Substitutions at a mixed greasy and charged helical site on a Hydrogenobaculum methyltransferase

The target is a protein-glutamate O-methyltransferase from an unclassified Hydrogenobaculum, and the site poses a two-sided chemical problem. A strip of small and greasy side chains runs along a helix and wants to be covered, while lysines, arginines and aspartates around it want partners of opposite charge. A binder must bury the first without stranding the second. No laboratory measurement enters this account: the structures and the effects on binding are all computational predictions.

Target sequence: MIGIGSGFPILSKSDKPTSQRSIQTQQEINQLKSIDQDVRAHEMAHKIAGGDLTGPVNYKYVVGPNGKKYAVGGDVSIDVSSGPTPQATIKKMERVIKAALAPVDPSAQDRAVAAQAQQQLNQAQMELSQEGSNVSIYA
Starting binder sequence: SYSLEEVRRLLERFFQRFLEKKVRKNPNLSEEEKKKYAAFYEEAKEEALEQYEKGEGAEAIDAVAEMEEELEEEEKSGRGGAWKKNQ

The predicted pose of the binder on its target:
């Protein structure tokens, strides 16, 4: 005998949670996923643009209601030390500025790094000019 | 390890996703700023390819590849149903 219902699609079904807490939990997870994607992409933009001038990415995590970690902040260290010559410092600081401003929404720290690099670039340009004068005096 | 063409495609996908989500849809950026970022990312892509060709930057490329794979798999086929991800 076959029941017309075969309507016993049994299944391991999920009982439909009617709790608003379940809906809020899923909304929080979706928000954390979106933040995590944005944070990781932001730091990867620094990393890719800075190349060997960047150190490892450091992420700040929170644990979501599903027990998984989500990045909600991060940073990438960028080598802002001067080069061995004024010419090398100029080339390096141009790269530092590009790397620091690579994300579309640079943080205040990112902008500060770029400003510092610009100042170092300017100082190296002045030193290059003065080295020509100082060399003449020394001789 | 990836061929240079695979790296180029990975970087193109990464920067196009980033450009779309963080630049083109960003109401706080002027059209001039959007153009500057697009040109900036094109240059960054070419520099990263150059570094990879010299044997540098592989860790960053691997990280990008993992992130792009996650984004492509993330719930796309589950959008219309209760597909469960196997982690």
């Amino acid at each position: 005998m076959i029941g017309i219902g075969s309507g016993f699609p049994i299944l391991s079904k999920s009982d439909k949670p009617t709790s608003q807490r379940s809906i809020q939990t899923q909304q929080e997870i979706n928000q954390l996923k979106s933040i995590d994607q944005d944070v990781r992409a932001h730091e990867m933009a620094h990393k890719i643009a800075g190349g060997d001038l960047t150190g490892p990415v450091n992420y700040k995590y929170v644990v979501g209601p599903n027990g998984k970690k989500y990045a909600v902040g991060g940073d990438v260290s960028i080598d802002v030390s001067s080069g061995p010559t004024p010419q090398a410092t100029i080339k390096k600081m141009e790269r530092v500025i590009k790397a620091a401003l690579a994300p579309v929404d640079p943080s205040a720290q990112d902008r500060a790094v770029a400003a510092q690099a610009q100042q170092q670039l300017n100082q190296a340009q002045m030193e290059l000019s003065q080295e020509g004068s100082n060399v003449s005096i020394y001789a | 390890s990836y061929s240079l063409e695979e790296v180029r495609r990975l970087l193109e996908r990464f920067f196009q996703r980033f450009l779309e989500k963080k630049v083109r849809k960003n109401p706080n950026l002027s059209e001039e700023e959007k153009k500057k970022y697009a040109a900036f990312y094109e240059e960054a892509k070419e520099e990263a390819l150059e570094q990879y060709e010299k044997g540098e930057g592989a860790e960053a490329i691997d990280a990008v590849a993992e992130m792009e794979e996650e984004l492509e798999e993330e719930e796309k086929s589950g959008r219309g149903g209760a597909w469960k991800k196997n982690q």

On the target, A41, M44, A45 and I48 form the greasy strip. R40, K47 and K98 bring positive charge, D36, D38 and D105 negative charge, and V104 sits in a nearby loop. The starting binder is an 87-residue bundle of three helices. Its helix 1 lays F14, F15 and F18 against the greasy strip, helix 2 brings Y37, Y41, E43 and E47 towards V104, A102 and K98, and helix 3 places A60 and A63 by K47 and M44, with E70 paired to R40. This design is the first parent.

Step 1 combines F15Q in helix 1 with A60V in helix 3. The prediction shows no clear change, so the parent stays. F15 rests on the target's I48, and Q15 has no lasting contact. V60 keeps A60's contact with K47 and adds I48 and G51. The added greasy contact may offset the one lost at position 15.

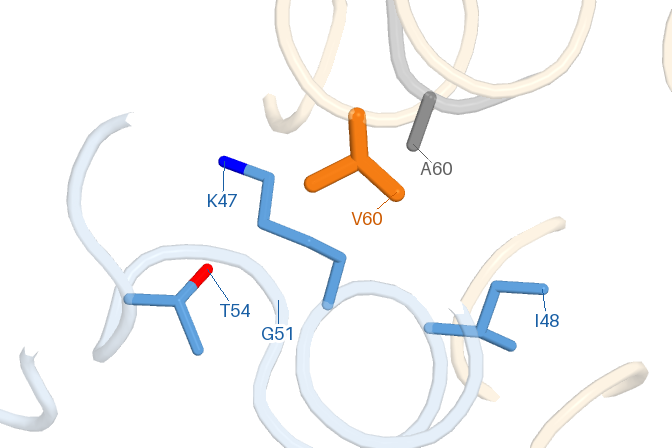
Close-up of A60V near target residues K47, I48, G51 and T54, with the old side chain in gray, the new one in orange and the target's residues in blue. These views use one predicted model apiece and draw its polar contacts as dashes; the description keeps to bonds found in a majority of the models.

Step 2 pairs F14K in helix 1 with Y37H in helix 2. Together they are predicted to impair binding severely, and the parent is kept. F14 covers A41, M44, A45 and I48, while Y37 touches V104 and its side chain hydrogen-bonds to that residue's backbone. With both replaced, the model no longer settles on a way of docking. A charged lysine is probably a poor fit for the greasy strip, though Y37H may share the blame.

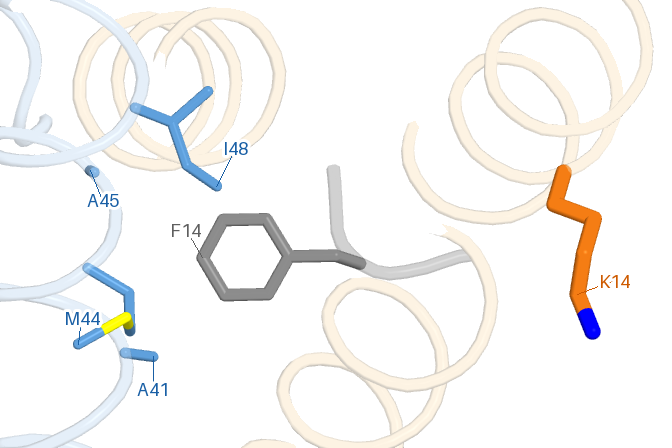
Close-up of F14K, laid onto the earlier design's pose, with target residues A41, M44, A45 and I48.

Step 3 brings E43Q in helix 2 and A63E in helix 3. The pair is predicted to boost binding by a large margin and becomes the new parent. E43 gives up its salt bridge with K98, and Q43 only grazes that lysine. E63 keeps A63's contact with M44 and reaches Y59, with both packing and a hydrogen bond. That new polar contact is a likely source of the gain, but the two substitutions are not separated.

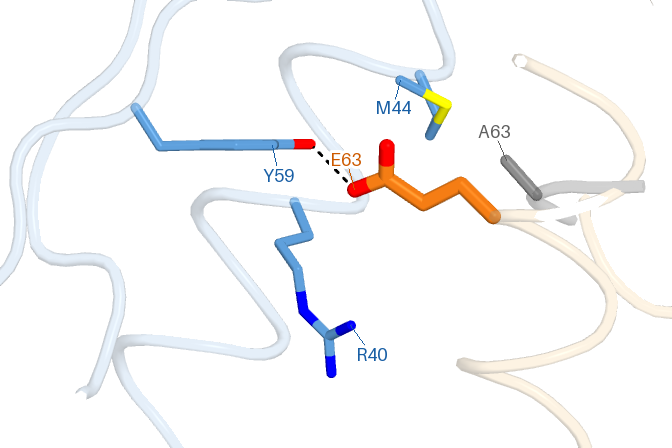
Close-up of A63E with target residues R40, M44 and Y59.

Step 4 tries N26I, in the loop after helix 1, and A44W in helix 2. The variant falls far behind in the prediction and is not carried forward. I26 loses N26's faint touch on V104. W44 makes broad contact with A45, I48, A49 and A102, where A44 only brushes I48 and A49. Meanwhile F15 leaves I48, and V23 and L29 leave V104. The bulky tryptophan may be displacing neighbours that matter more.

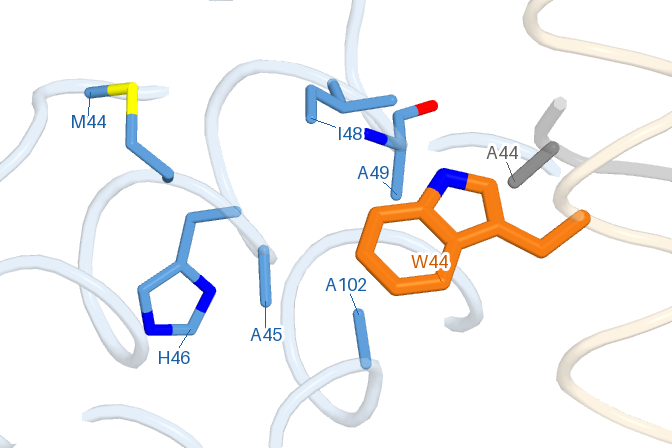
Close-up of A44W with target residues M44, A45, H46, I48, A49 and A102.

Step 5 makes two substitutions in helix 1, F15Y and K22S. They are expected to hurt binding badly, so the parent is unchanged. Y15 still rests on I48. K22 lightly touches D38 and V104, whereas S22 keeps only V104. V23 and L29 lose V104, and Y37 loses its hydrogen bond to the backbone of L101. Removing a positive charge close to D38 may contribute.

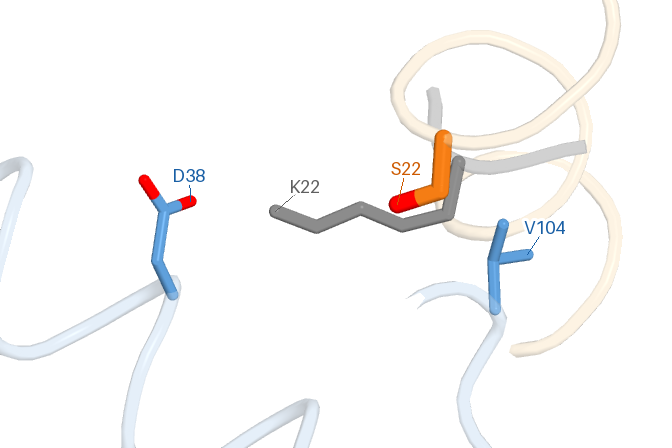
Close-up of K22S with target residues D38 and V104.

Step 6 changes Y37W and A44G in helix 2 and A60H in helix 3. This combination is predicted to be strongly harmful, and the parent stays in place. W37 loses Y37's packing on V104 and its hydrogen bond to the L101 backbone. G44 touches the same residues as A44, and H60 adds M44 to the contact with K47. The losses at position 37 perhaps outweigh the gain at 60, but three changes made together leave that open.

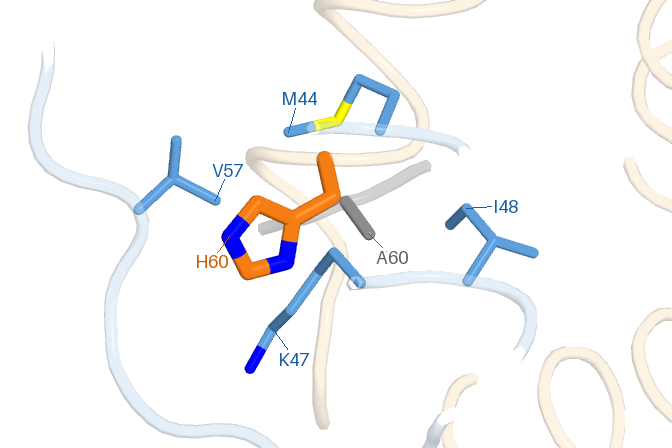
Close-up of A60H with target residues M44, K47, I48 and V57.

Step 7 combines Q51R in helix 2 with E63A and M67E in helix 3. Binding is predicted to diminish greatly, and the parent is retained. R51 gains side-chain hydrogen bonds to the backbone of I48 and A49, but its positive charge lies close to the target's R95. A63 gives up Y59 and most of the contact with M44, and E67 keeps R40 but drops A41. Like charges at R95 and the loss of E63 are both plausible causes.

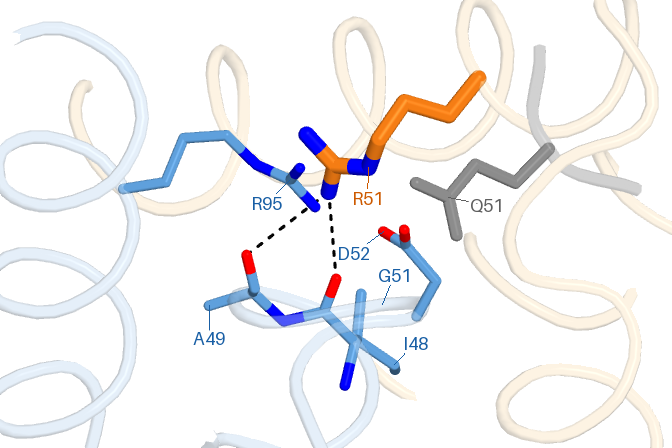
Close-up of Q51R with target residues I48, A49, G51, D52 and R95.

Step 8 introduces L29M in the loop after helix 1, with Y37N and Q51V in helix 2. The variant comes out behind in the prediction, and the parent holds. M29 and N37 both lose their hold on the target, including the contacts with V104 and Y37's hydrogen bond to L101. V51 merely skims G51 and R95. Asparagine is much smaller than tyrosine and lacks its ring, which may explain part of the loss.

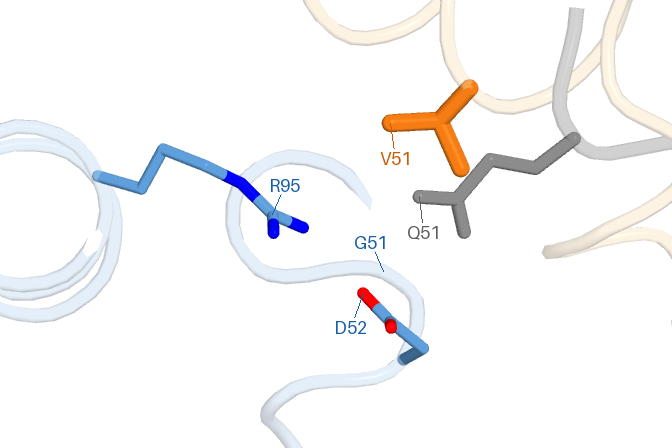
Close-up of Q51V with target residues G51, D52 and R95.

Step 9 shortens two side chains in helix 3, E63G and E66D. This is predicted to be very harmful, and the parent remains. E63 contacts M44 and Y59 and hydrogen-bonds to Y59, while E66 barely meets R40. The altered binder has no reliable predicted placement. Glycine has no side chain with which to replace E63's contacts, which probably matters, though E66D is not tested alone.

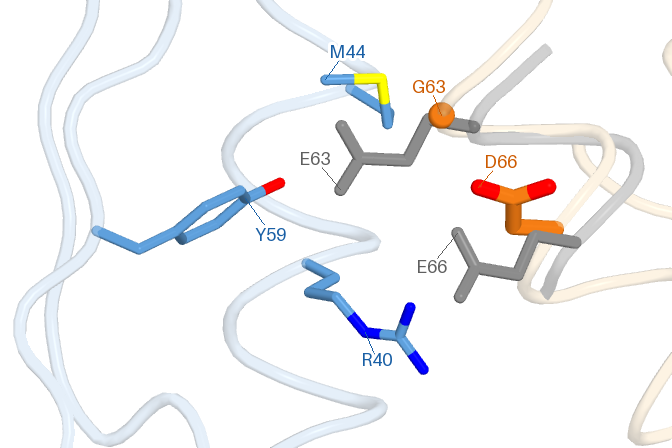
Close-up of E63G and E66D, laid onto the earlier design's pose, with target residues R40, M44 and Y59.

Step 10 puts F18I in helix 1 alongside Q51F in helix 2. The pair is predicted to improve binding and becomes the new parent. I18 touches A41, A45 and V104 only lightly, where F18 packed firmly on A41, A45 and P103. F51 keeps Q51's contact with G51. L29 leaves V104 and Y37 loses its hydrogen bond to L101, so the listed contacts do not account for the gain.

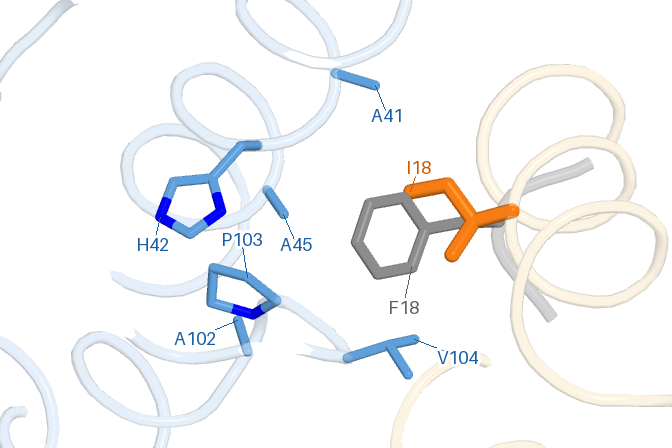
Close-up of F18I with target residues A41, H42, A45, A102, P103 and V104.

Step 11 tries F51Y in helix 2, E56K in the following loop and E66F in helix 3. On balance the trio is predicted to be harmless, with no clear gain, and the parent stays. Y51 keeps G51, adds D52 and hydrogen-bonds to the D52 backbone. K56 removes a negative charge that sat close to D52, yet makes no lasting contact. F66 gives up E66's salt bridge with R40. These gains and losses may roughly cancel.

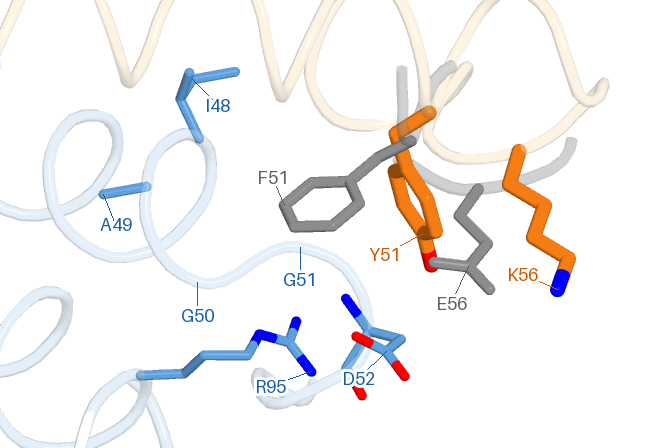
Close-up of F51Y and E56K with target residues I48, A49, G50, G51, D52 and R95.

Step 12 joins K21L in helix 1 to Y41Q in helix 2. The prediction is for weaker binding, and the parent is kept. L21 trades a salt bridge with D38 for contact with V104, and Q41 loses Y41's hydrogen bond to the A102 backbone. K25 gains a salt bridge with D105, evidently without making up the difference. Leaving D38 without its positive partner may be part of the cost.

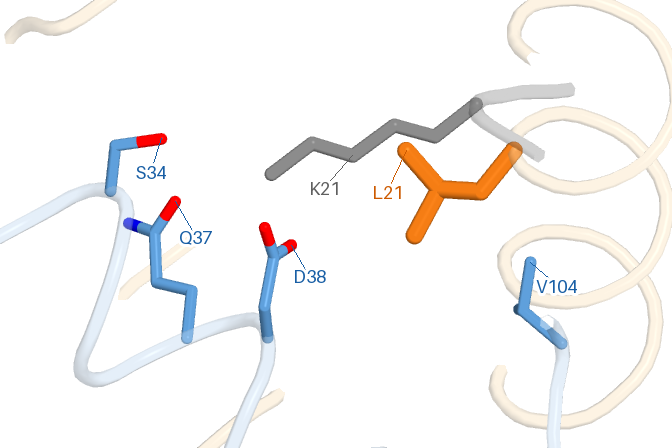
Close-up of K21L with target residues S34, Q37, D38 and V104.

Step 13 carries F51L in helix 2 with M67I and E74A in helix 3. It is expected to hurt binding, so the parent does not change. L51 still packs on G51, and I67 keeps R40 and A41 while adding M44. A74 loses E74's hydrogen bond to Q37. That lost polar contact may count against the variant, but the smaller side chain at position 51 could matter too.

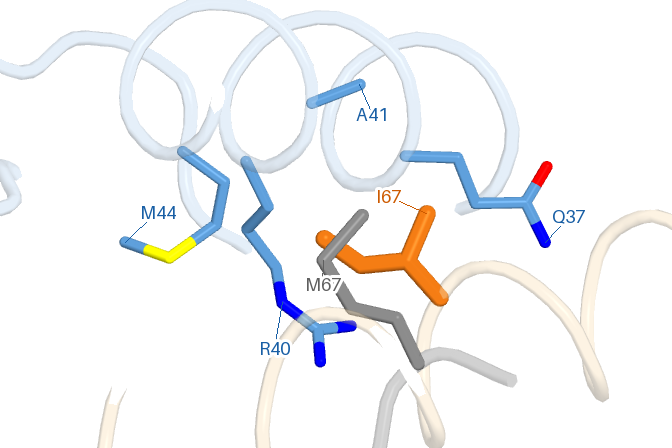
Close-up of M67I with target residues Q37, R40, A41 and M44.

Step 14 brings F40D in helix 2 together with A60E and M67I in helix 3. The combination comes out ahead in the prediction and becomes the new parent. D40 keeps K98 but drops A102. E60 forms a salt bridge with K47 and also packs on M44, which I67 now reaches as well. Matching a negative charge to K47 is a reasonable explanation, though no variant isolates it.

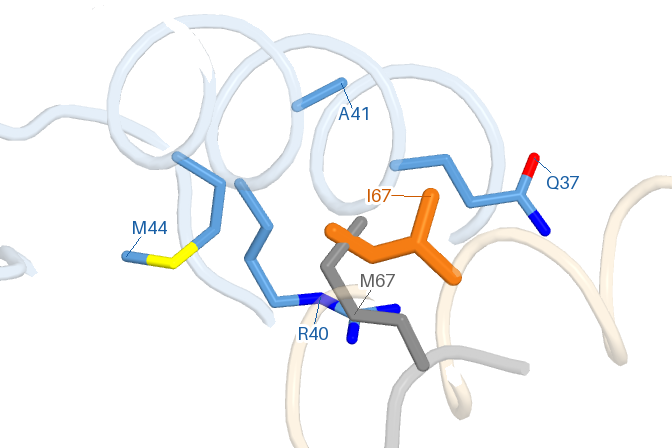
Close-up of M67I, in the company of F40D and A60E, with target residues Q37, R40, A41 and M44.

Step 15 pairs F51Y in helix 2 with I67E in helix 3. Binding is predicted to suffer heavily, and the parent stands. Y51 loses F51's contacts with G51 and D52. E67 only skims Q37, R40 and A41 and no longer reaches M44, while K22 loses its hydrogen bond to the L101 backbone. A charged side chain is probably a poor replacement for isoleucine beside A41 and M44, even with R40 close by.

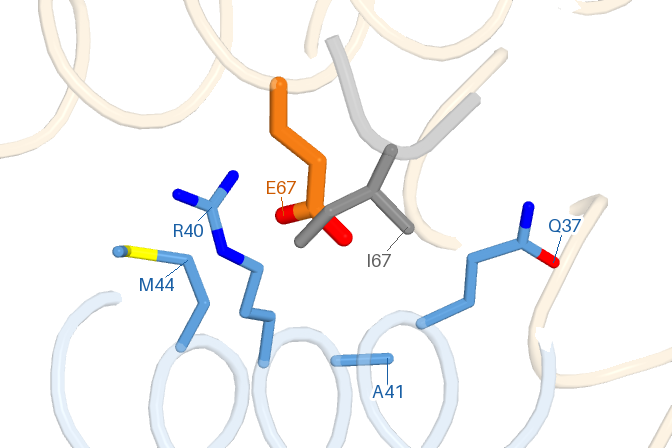
Close-up of I67E with target residues Q37, R40, A41 and M44.

Step 16 tests F14Y in helix 1 and I61R in helix 3. The outcome is predicted to be severely harmful, and the parent is retained. F14 packs on A41, M44 and A45, and I61 grazes I48. With both changed, the predicted docking becomes unreliable. Adding polarity at 14 and charge at 61 may both disagree with these greasy surroundings.

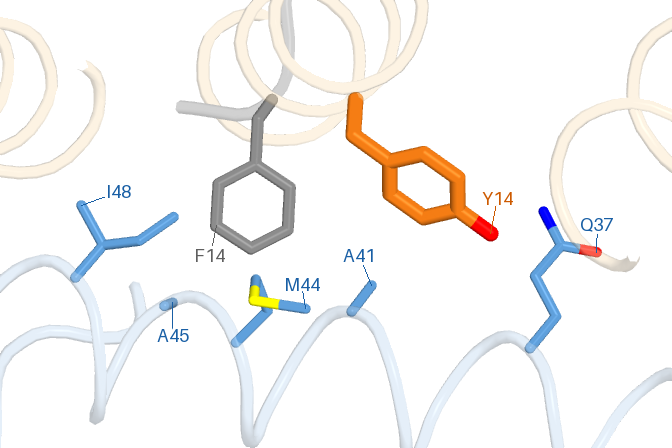
Close-up of F14Y with target residues Q37, A41, M44, A45 and I48.

Step 17 makes F15V in helix 1 and E60Q and E63A in helix 3. Together they are predicted to weaken binding drastically, so the parent carries on. At stake are F15's contact with I48, E60's salt bridge with K47 and E63's contacts with M44 and Y59. No dependable placement remains in the model. Losing negative charge at 60 and the polar group at 63 is a likely contributor.

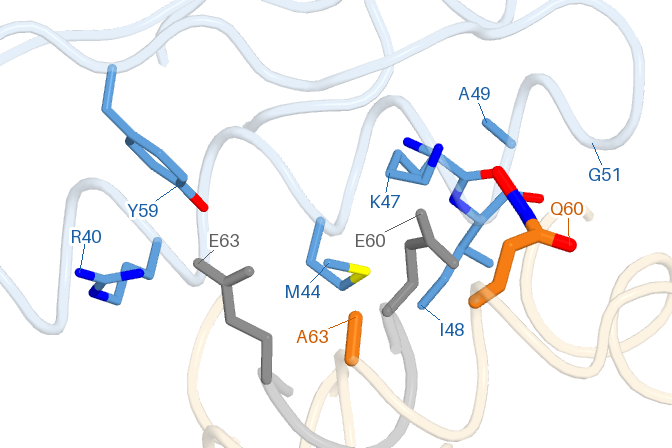
Close-up of E60Q and E63A with target residues R40, M44, K47, I48, A49, G51 and Y59.

Step 18 combines F14L in helix 1 with I67D in helix 3. The variant is predicted to bind far less well, and the parent is unchanged. F14 and I67 both pack on A41 and M44, with F14 also meeting A45 and I67 meeting R40. Here too the model finds no convincing pose. Leucine is greasy but lacks phenylalanine's ring, and aspartate brings charge, so either could be responsible.

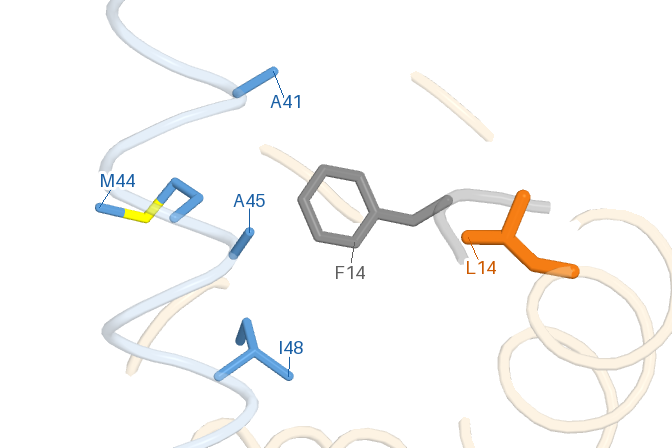
Close-up of F14L, laid onto the earlier design's pose, with target residues A41, M44, A45 and I48.

Step 19 sets F15L in helix 1 beside A44M and F51W in helix 2. No clear difference is predicted, and the parent is kept. L15 still rests on I48. M44 of the binder holds A49 and adds K98 and A102, while W51 keeps G51 but loses D52. Y41 also leaves A102, so the new contacts may simply replace old ones.

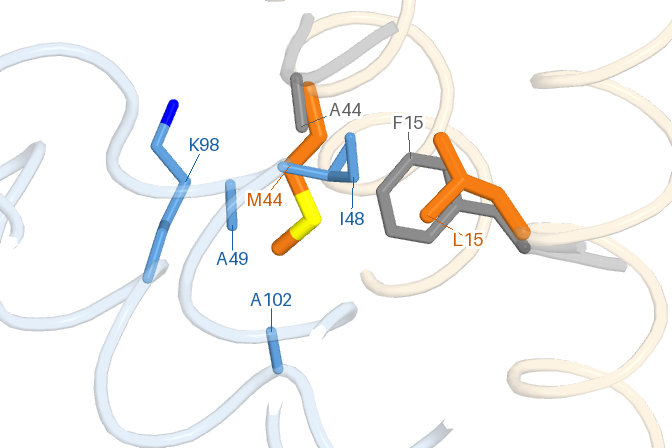
Close-up of A44M and F15L with target residues I48, A49, K98 and A102.

The best design overall is therefore the parent set at step 14. It carries F18I, F40D, E43Q, Q51F, A60E, A63E and M67I, and is predicted to bind far better than the starting binder.

Best binder sequence: SYSLEEVRRLLERFFQRILEKKVRKNPNLSEEEKKKYAADYEQAKEEALEFYEKGEGAEEIDEVAEIEEELEEEEKSGRGGAWKKNQ

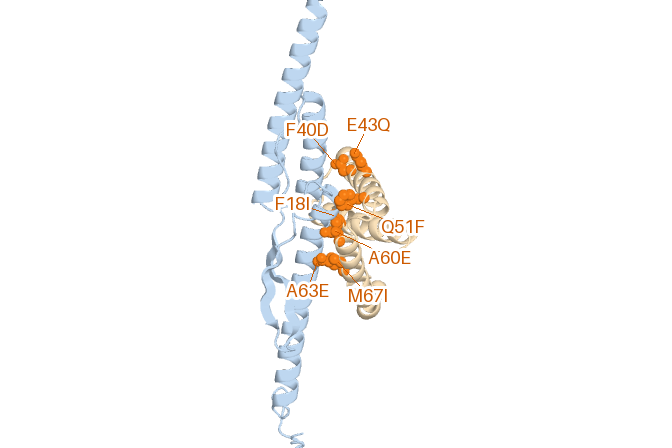
The whole final complex, with the target in pale blue, the binder in pale orange and the side chains that differ from the start as orange spheres.

What does this target want from a binder? The predictions favor a greasy core ringed by matched charge. At position 14, phenylalanine is the choice for A41, M44 and A45: lysine, tyrosine and leucine all appear only in strongly harmful combinations. Position 15 looks more forgiving, since leucine and even glutamine occur in neutral sets. Position 67 favors a greasy side chain beside A41 and M44. Isoleucine has a mixed record there, but glutamate and aspartate appear only in steep losses.

On helix 3, glutamate at 63 is favored for M44 and Y59, and every set that removes it does much worse. Glutamate at 60 suits K47, although its own share of the gain is unproven. Near the acidic residues, lysines at 21 and 22 seem worth keeping. Tyrosine at 37 also looks valuable, as histidine, tryptophan and asparagine all come with losses, and tyrosine at 41 is the safer choice for A102.

At position 51 a phenylalanine is favored by G51 and D52. Tyrosine and tryptophan can be neutral, while valine, leucine and especially arginine, close to R95, sit in poorer sets. Position 44 is best left as alanine, with methionine tolerated. The things to avoid are charge against the greasy strip, positive charge near R95, and bulk added merely to gain contact. Because substitutions were always made in combination, these remain leanings of the predictions, not proven rules.